The starting design is a 73-residue minibinder that lays two helices against a transglycosylase SLT domain-containing protein from Mycobacteriaceae. Every structure and every change in binding described here is computed, and none is measured.

The target sequence is: MQEAVAVRGGIQLGQVAFDGRGAWPDGPEAIRGYLEEALTRIGVTEASARGHWIDGMMTIADHESEFHSAAINLSDSNSYGPPQPDGGPLHATRGPWQVMPDTFAAFHQPGTSNSAWDPVAAACASMNYQMSRYGVSRDGSNERMLVGQANPGIRQGY

The binder starts as: MTLQQRFDKLYRRFFKMDRQLNGLERIIANEANDDDEREAAREEYGAKEAIFEAMIARLKVMYEQLKAMEAAQ

Predicted structure:
């Protein structure tokens, strides 16, 4: 039986740090910068592939957080678990792409911060997750199709 | 049905399955849930995951076909 979607080679949930909320600038320009660095960290170097990923990830950030790097969702079904130093429950989604700490840990990119608030680390984890869970190609060309929040033409109510 | 209509129908089922898998993940992850409930959720997750992967494979093929048709216009 496949265990809880954890990717071997990630970090443990208990290793996720929750410090630094609010230390990273907001807005589309800042978010794009974090994505450029994240793409370098996961080894996506081809210009068209980077363009595909940026388009989709910018759409997700708009839909999920309106480009706010300190966003946390305290009102959906993920908002449970012990309180963390940032004031939120352990499992609540955080950051521009609203990544669950469980997902951040399981898909953590080696060499990036363990802080769930670091948007470069969060972007890496989000993209790694999309490739694993949804089968998004490394060139990002099908991200918009496979990840509904990446598609500006689709309004999906979860 | 047209290719687009077949794609749209499968796409709606794919989003529904995704939500079901997310719900099962939450049941499995929450240690406050009863052990039998968590184990039943793990079994259901495994079965649905295989179906989900097959849906993804079909959607990818259909998506490429739709793109090729549009590029030929």
């Amino acid at each position: 039986m496949q265990e809880a979607v954890a990717v071997r080679g990630g970090i443990q949930l208990g290793q996720v740090a929750f410090d630094g909320r609010g230390a990273w600038p907001d807005g589309p320009e800042a978010i794009r910068g974090y994505l450029e660095e994240a793409l370098t960290r996961i080894g996506v170097t081809e210009a068209s592939a980077r363009g595909h990923w940026i388009d989709g990830m910018m759409t997700i950030a708009d839909h999920e957080s309106e480009f706010h790097s300190a966003a946390i969702n305290l009102s959906d079904s993920n908002s449970y678990g012990p309180p963390q130093p940032d004031g939120g429950p352990l499992h609540a989604t955080r950051g521009p792409w609203q990544v669950m700490p469980d997902t951040f840990a399981a898909f953590h990119q080696p060499g990036t911060s363990n802080s769930a608030w670091d948007p470069v680390a969060a972007a890496c984890a989000s993209m790694n997750y999309q490739m694993s869970r949804y089968g998004v190609s490394r060139d990002g060309s099908n991200e918009r199709m496979l990840v509904g929040q990446a598609n500006p033409g689709i309004r999906q109510g979860y | 049905m047209t290719l687009q209509q077949r794609f749209d129908k499968l796409y709606r089922r794919f989003f529904k399955m995704d939500r079901q898998l997310n719900g099962l993940e939450r049941i499995i992850a929450n240690e406050a849930n009863d052990d039998d409930e968590r184990e039943a959720a793990r079994e259901e997750y495994g079965a649905k995951e295989a179906i989900f992967e097959a849906m993804i494979a079909r959607l990818k093929v259909m998506y490429e076909q739709l793109k090729a048709m549009e590029a030929a216009q």

The binder's first helix supplies most of the interface. Its F7 and Y11 rest on target M145, F14 lies against target Y134 and L146, and F15 covers target G148. Further along, binder D18, L21, N22 and E25 gather around target R133, and N30, in the following loop, meets target Y80. From the second helix, R42 reaches target M1, F52 and I56 lean on target Y134, K60 meets target G135, and Y63 joins the group around M145. Each step makes one change to the best design so far, which at first is the starting design.

Does Y63D weaken the interaction between the binder and the target? Yes, the predicted interaction is far weaker. Y63, on the second helix, lays its ring against target M145, and with aspartate there the binder has no reliable modelled placement. A methionine side chain suits a broad aromatic neighbour, so a short, charged group probably leaves it poorly covered.

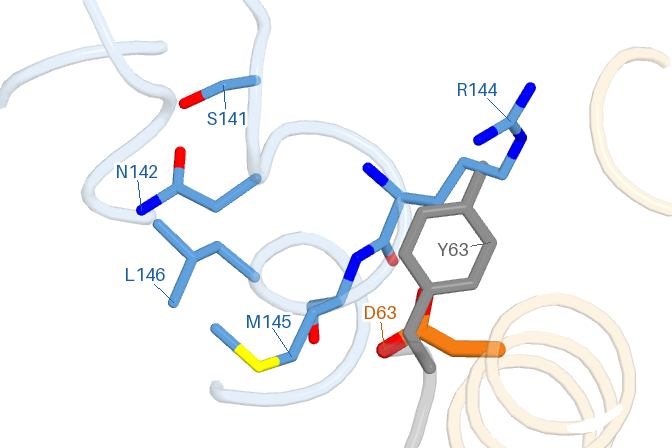
Y63D is shown near target R144, M145 and L146, with the old side chain in gray, the new one in orange and the target's residues in blue. Here and below, any dashes link polar atoms that lie close in one sampled model; some don't hold up in repeat predictions, and the text doesn't count them.

Is K60G beneficial, detrimental or neutral? It is predicted to be detrimental. The lysine, also on the second helix, lies against target G135 and hydrogen bonds to its backbone, while the glycine variant cannot be placed with confidence. Glycine has no side chain to span that gap and tends to loosen helices, and either effect could contribute.

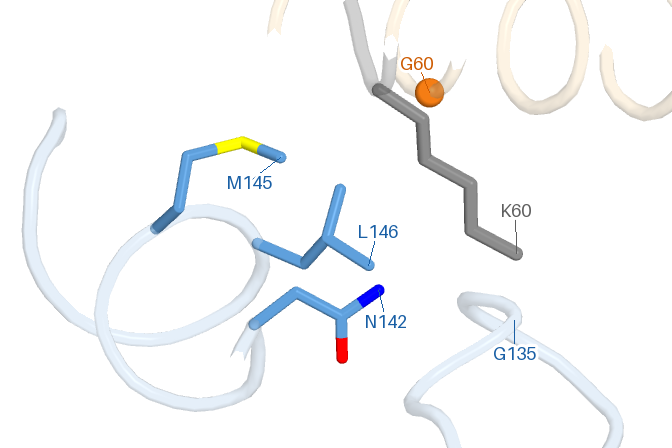
K60G is shown with target G135, N142, M145 and L146.

Would I56L hurt how this binder sticks to the target? Yes, it is predicted to hurt badly. I56 presses on target Y134 from the second helix, and with leucine the binding arrangement becomes uncertain. The two side chains are equal in size and similarly greasy but branch at different points, which suggests that exact shape matters beside this ring.

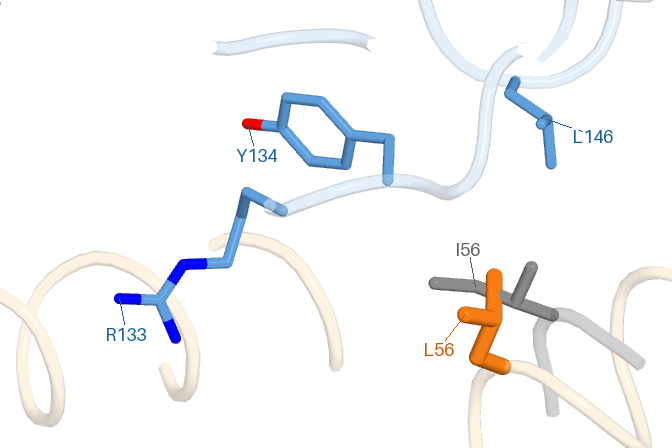
I56L appears beside target R133, Y134 and L146.

Does R26Q loosen the binder's hold? Yes, the computed hold is much looser. R26, late in the first helix, only grazes the target loop carrying S77, N78 and Y80, and the glutamine variant finds no dependable position. Arginine's reach and hydrogen bond donors may suit that polar loop, but such light contacts do not explain so large a loss.

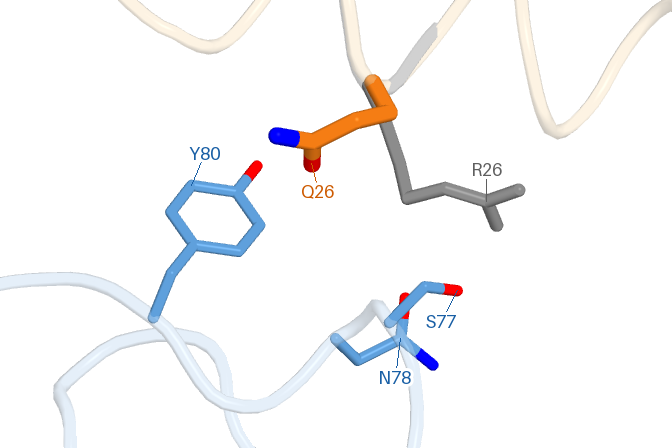
The R26Q variant is laid onto the earlier design's pose, near target S77, N78 and Y80.

Is K60F a gain, a loss or neither? It is a predicted loss, so the starting design remains the best so far. Phenylalanine cannot donate the hydrogen bond that lysine gives to the backbone of target G135, and the variant's placement is unclear. Since both glycine and a bulky ring fall short here, the useful feature is probably lysine's polar tip on a long, flexible arm.

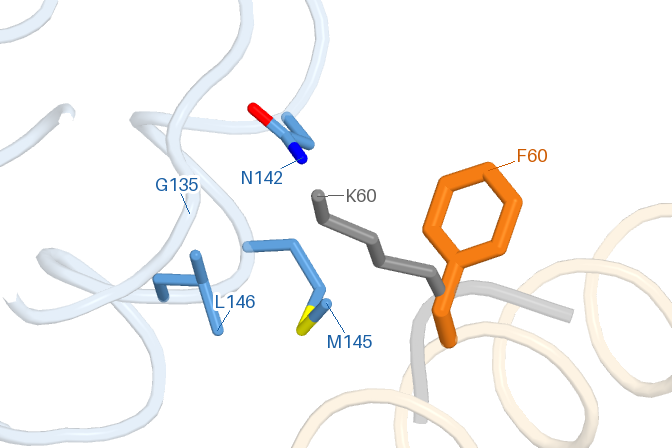
K60F is drawn among target G135, N142, M145 and L146.

Would A29L hurt binding? No, it is expected to help a great deal, and it is carried forward. At the end of the first helix, alanine hardly reaches target Y80, whereas leucine settles against target D102. Elsewhere, binder R26 gains a hydrogen bond to target N78, while target R133 loses its backbone hydrogen bond with binder D18 and its salt bridge with binder E25. The larger side chain seems to fill unused space at this edge of the interface, enough to outweigh those losses.

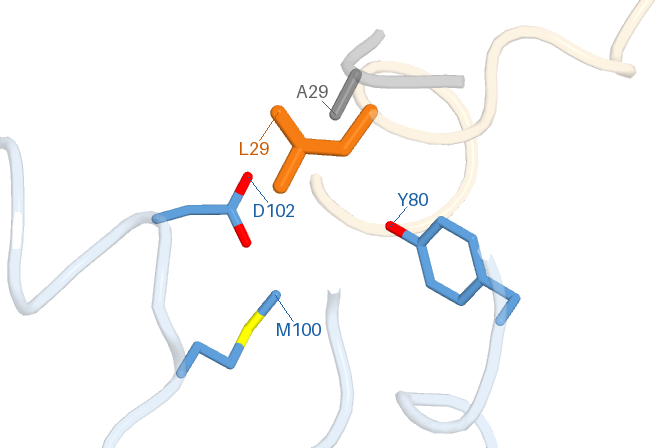
A29L is shown with target Y80, M100 and D102.

Does D8E weaken the interaction? Yes, the modelled interaction weakens, and D8 stays. Neither acid makes a lasting contact with the target from this spot early in the first helix. Further away, binder D18 regains its backbone hydrogen bond with target R133, and binder R26 loses its bond to target N78. The contacts offer no clear reason for the decline.

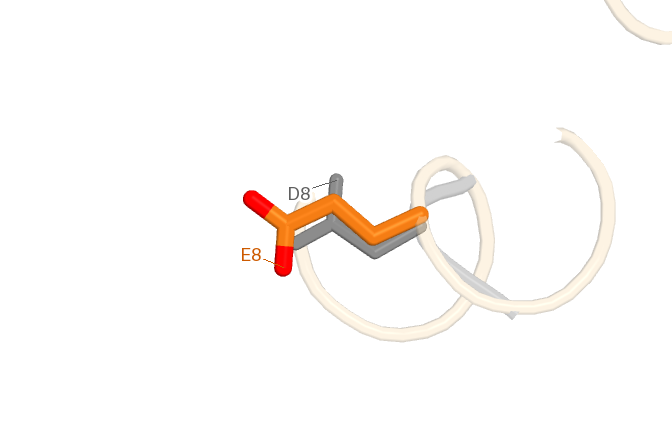
D8E is shown with no target residue close enough to be drawn.

Does E25Q count as beneficial, detrimental or neutral? It is beneficial in the prediction, and joins A29L in the best design so far. With its salt bridge already gone, E25 on the first helix only brushes target R133, and glutamine instead brushes target M100. Binder F52 now leans on R133 and binder D18 recovers its backbone hydrogen bond there, while binder R26 lets go of target N78.

Shedding a charge that lacks a firm partner may make this position easier to tuck against the target. The same exchange of hydrogen bonds accompanies D8E, with the opposite outcome, so that exchange alone is unlikely to be the cause.

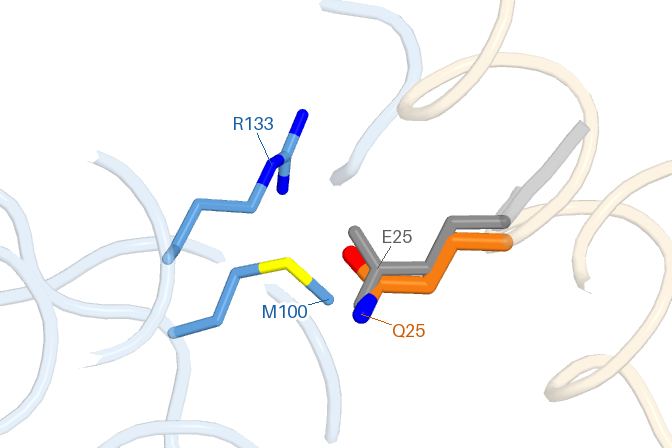
E25Q appears with target M100 and R133.

Would L29Y make the binder stick less well? No, the prediction shows no real effect, and leucine is kept. Tyrosine rests on target D102 as leucine does, and extends to target M100 too. Both do better than alanine, which suggests that reaching this patch is what counts and that further bulk adds little.

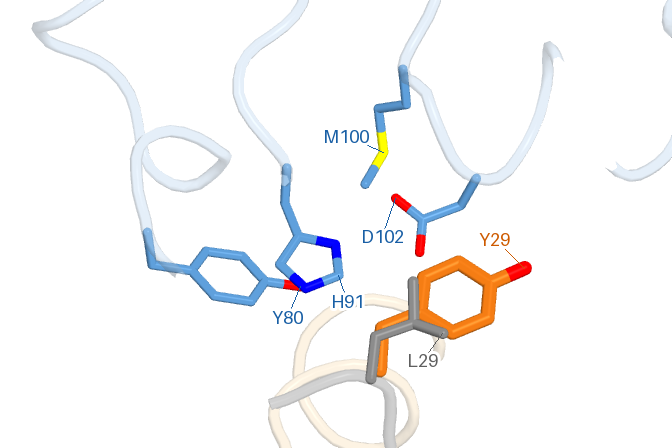
L29Y is drawn with target Y80, H91, M100 and D102.

Does R12W weaken the binder's grip? Yes, the predicted grip is far weaker. In the best design so far, R12 on the first helix lies against Y158, the target's last residue, and the tryptophan variant has no trustworthy placement. Arginine can bend to lay its flat, charged end on an aromatic ring, an arrangement that a rigid, neutral tryptophan may be unable to copy.

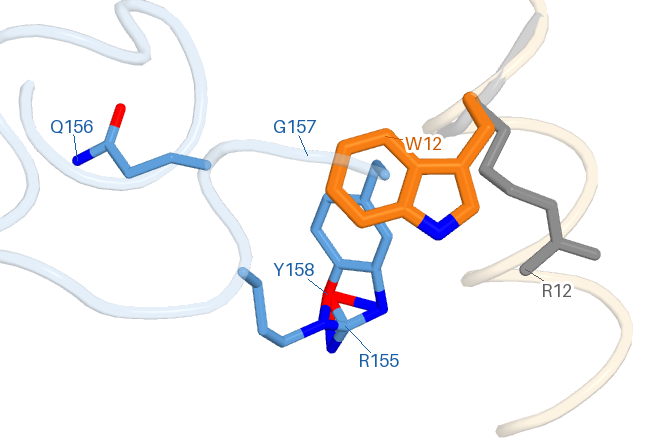
The R12W variant is laid onto the earlier design's pose, beside target R155, Q156, G157 and Y158.

Is D18W helpful, harmful or neutral? It is computed to be very harmful. From the middle of the first helix, D18 forms a salt bridge and a backbone hydrogen bond with target R133, and it both touches and hydrogen bonds to target Y134. With tryptophan, no convincing complex emerges. The change removes the charge that pairs with R133 and probably crowds a closely fitted polar site.

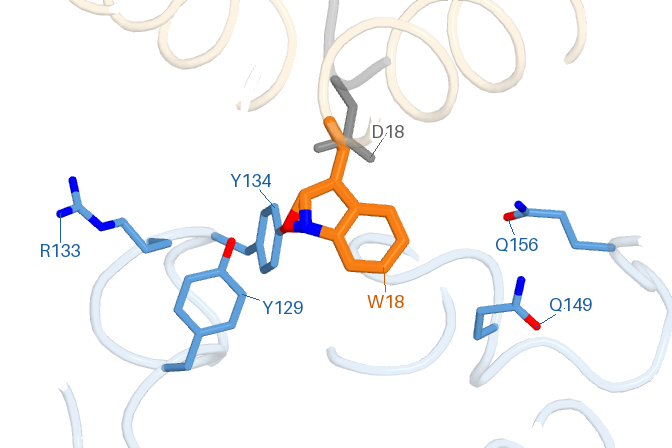
D18W is shown among target Y129, R133, Y134, Q149 and Q156.

Would R12M hurt how the binder sticks? Yes, it is predicted to hurt severely. Methionine does not keep arginine's contact with target Y158 or find a steady replacement, and the binder shifts on the target. A slender, flexible side chain thus fares poorly here just as a bulky one does, pointing to arginine's charge or its flat polar end as the likely asset.

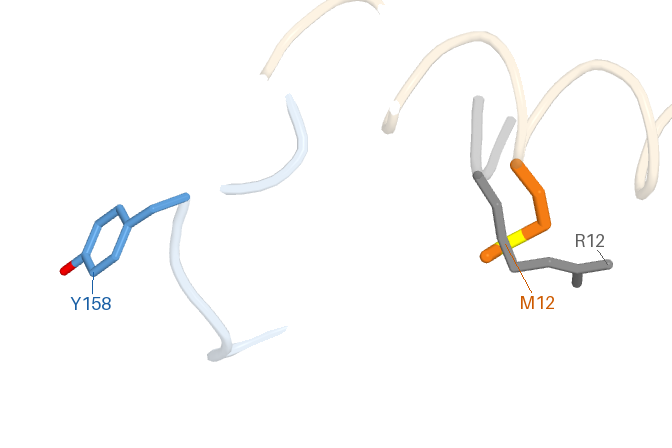
R12M appears beside target Y158.

Does F14Y weaken the interaction? No, the modelled interaction tightens, and the change is kept alongside A29L and E25Q. F14, on the first helix, sits against target Y134 and L146. Tyrosine stays on L146 and adds a hydrogen bond to its backbone, though the contact with Y134 drops away, as does the one between binder F52 and target R133. The gain plausibly comes from the new hydroxyl finding a polar partner while the ring still covers the leucine.

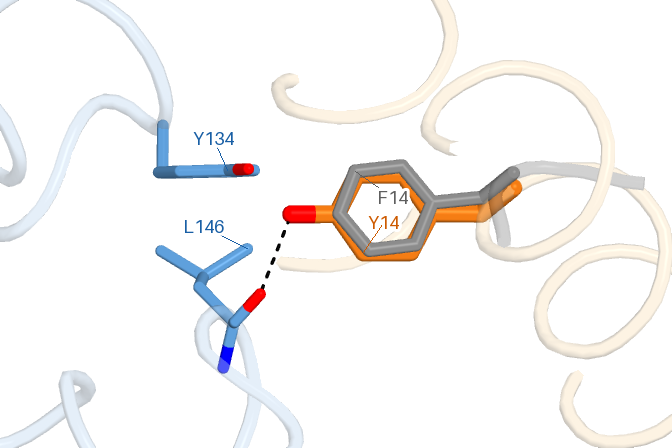
F14Y is drawn with target Y134 and L146.

Is Y63W beneficial, detrimental or neutral? It is neutral in the prediction, so tyrosine stays. Tryptophan lies on target M145 just as tyrosine does. Set beside the aspartate result, this suggests that the position needs a broad ring against the methionine and has some latitude in which ring it is.

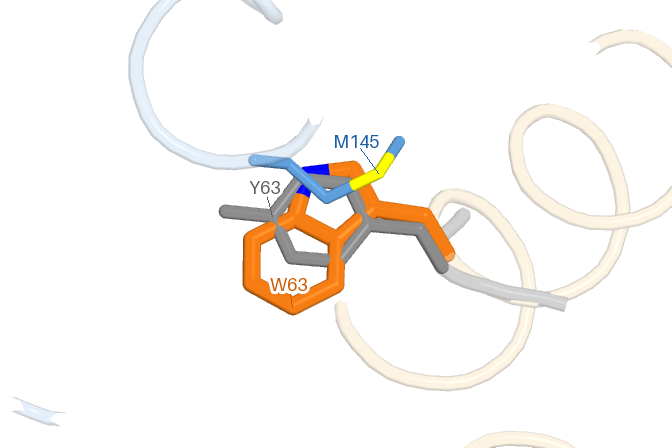
Y63W is shown next to target M145.

Would F7Y hurt binding? Yes, the expected loss is large. F7 meets target M145 from near the start of the first helix, and with tyrosine the binder's position is in doubt. The same added hydroxyl that helps at position 14 may here be pushed into greasy surroundings without a partner, although there is no reliable structure to confirm that.

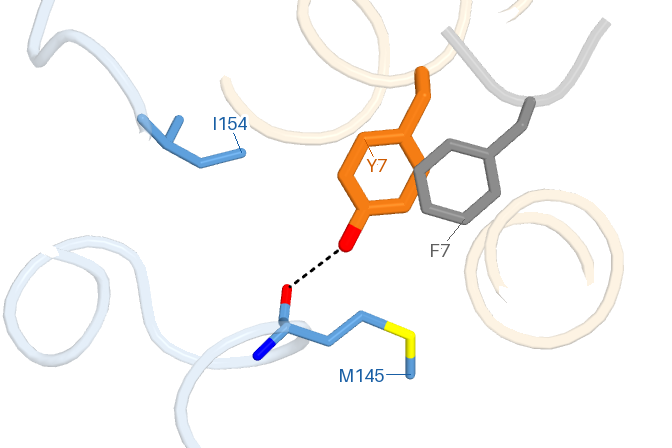
F7Y appears with target M145 and I154.

Does E53H weaken the pairing of binder and target? No, predicted binding is essentially unaffected, and the change is not kept. E53, on the second helix, has no consistent contact with the target. Histidine just skims target S132 and R133, and the neighbouring binder F52 regains its contact with R133. These touches at the rim appear to be worth little.

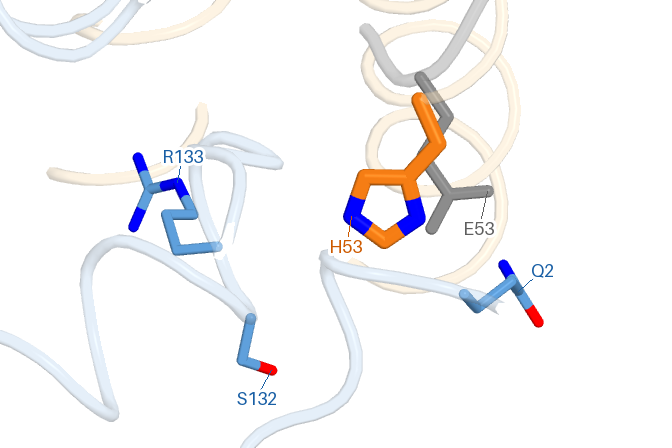
E53H is drawn with target Q2, S132 and R133.

Is F52V a gain, a loss or neither? It is a large predicted loss. F52 sets its ring against target Y134 from the second helix, and the valine variant does not settle into a credible complex. Valine is hydrophobic too, but it is much shorter and less comfortable in a helix, so it probably leaves a gap beside Y134.

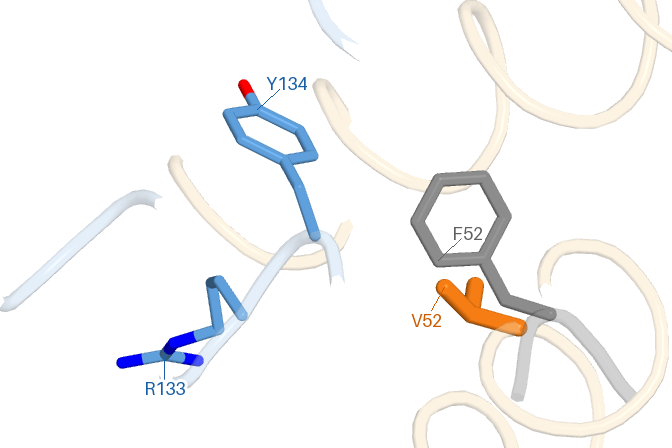
F52V is shown beside target R133 and Y134.

Would F52Y hurt the binder's hold? Yes, it is predicted to hurt a great deal. Tyrosine retains the ring that phenylalanine places on target Y134, yet this variant also lacks a dependable placement. Together with valine, it suggests a snug, nonpolar site that needs a full ring and has no room or partner for a hydroxyl.

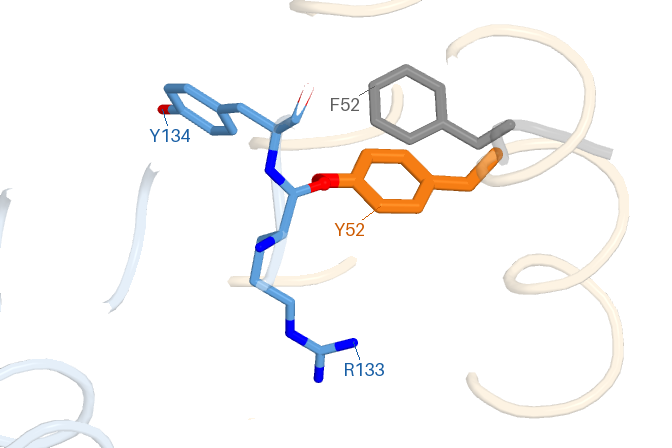
F52Y appears with target R133 and Y134.

Does Q25R weaken the interaction? Yes, the computed interaction is far weaker, and glutamine stays. In the best design so far, Q25 has no persistent target contact, and with arginine the arrangement becomes uncertain, so no lost contact at this position explains the result. A long, positive side chain might crowd the interface or be repelled by target R133. Neutral glutamine comes out ahead of both charged residues tried here.

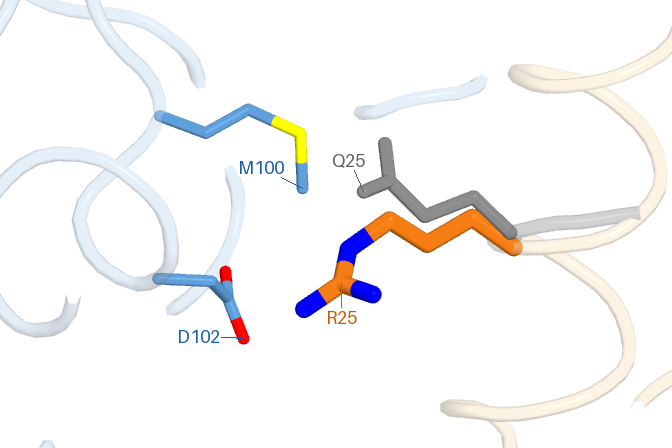
The Q25R variant is laid onto the earlier design's pose, near target M100 and D102.

The best design overall is E25Q/A29L/F14Y, which ranks far above the start in predicted binding and has a confidently modelled interface.

Its sequence is: MTLQQRFDKLYRRYFKMDRQLNGLQRIILNEANDDDEREAAREEYGAKEAIFEAMIARLKVMYEQLKAMEAAQ

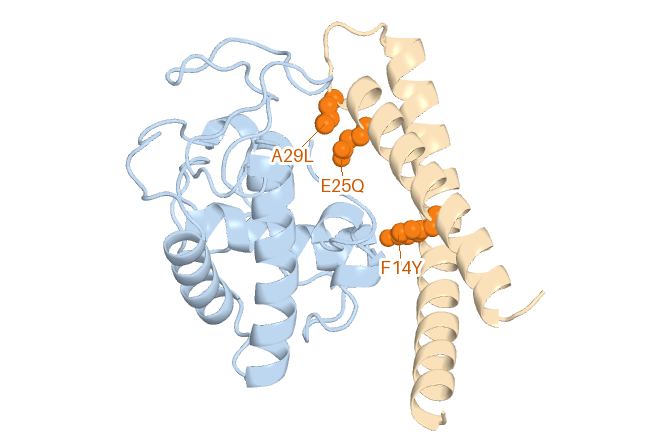
The whole final complex is shown with the target in pale blue, the binder in pale orange and the side chains that differ from the start as orange spheres.

Against this target, the predictions favor a binder that fits closely around R133 and Y134. On the binder, that means a small acid at position 18 to pair with both, phenylalanine at 52 and isoleucine at 56 against Y134, with L21 and N22, which are never varied, flanking R133. Around target M145 and L146 they favor aromatic rings: phenylalanine at binder position 7, tyrosine or tryptophan at 63, and tyrosine at 14, which bonds to the target's backbone much as the unchanged Y11 does.

Toward the edges, the predictions favor leucine or tyrosine at binder position 29 to reach target D102, and neutral glutamine at 25. They also favor long, basic side chains: binder K60 for the backbone of target G135, binder R26, which hydrogen bonds to target S77 in the final model, and binder R12, even though its contact with target Y158 is not a steady feature of that model.

The changes to avoid are those that strip out these basic residues, shrink the rings at 52 or 63, or put a bulky ring at 18 or arginine at 25. Changes that look conservative need care as well, since leucine at 56, glutamate at 8 and tyrosine at 7 or 52 all lower predicted binding. Turning phenylalanine into tyrosine pays off only at 14, where the model shows a partner for the hydroxyl.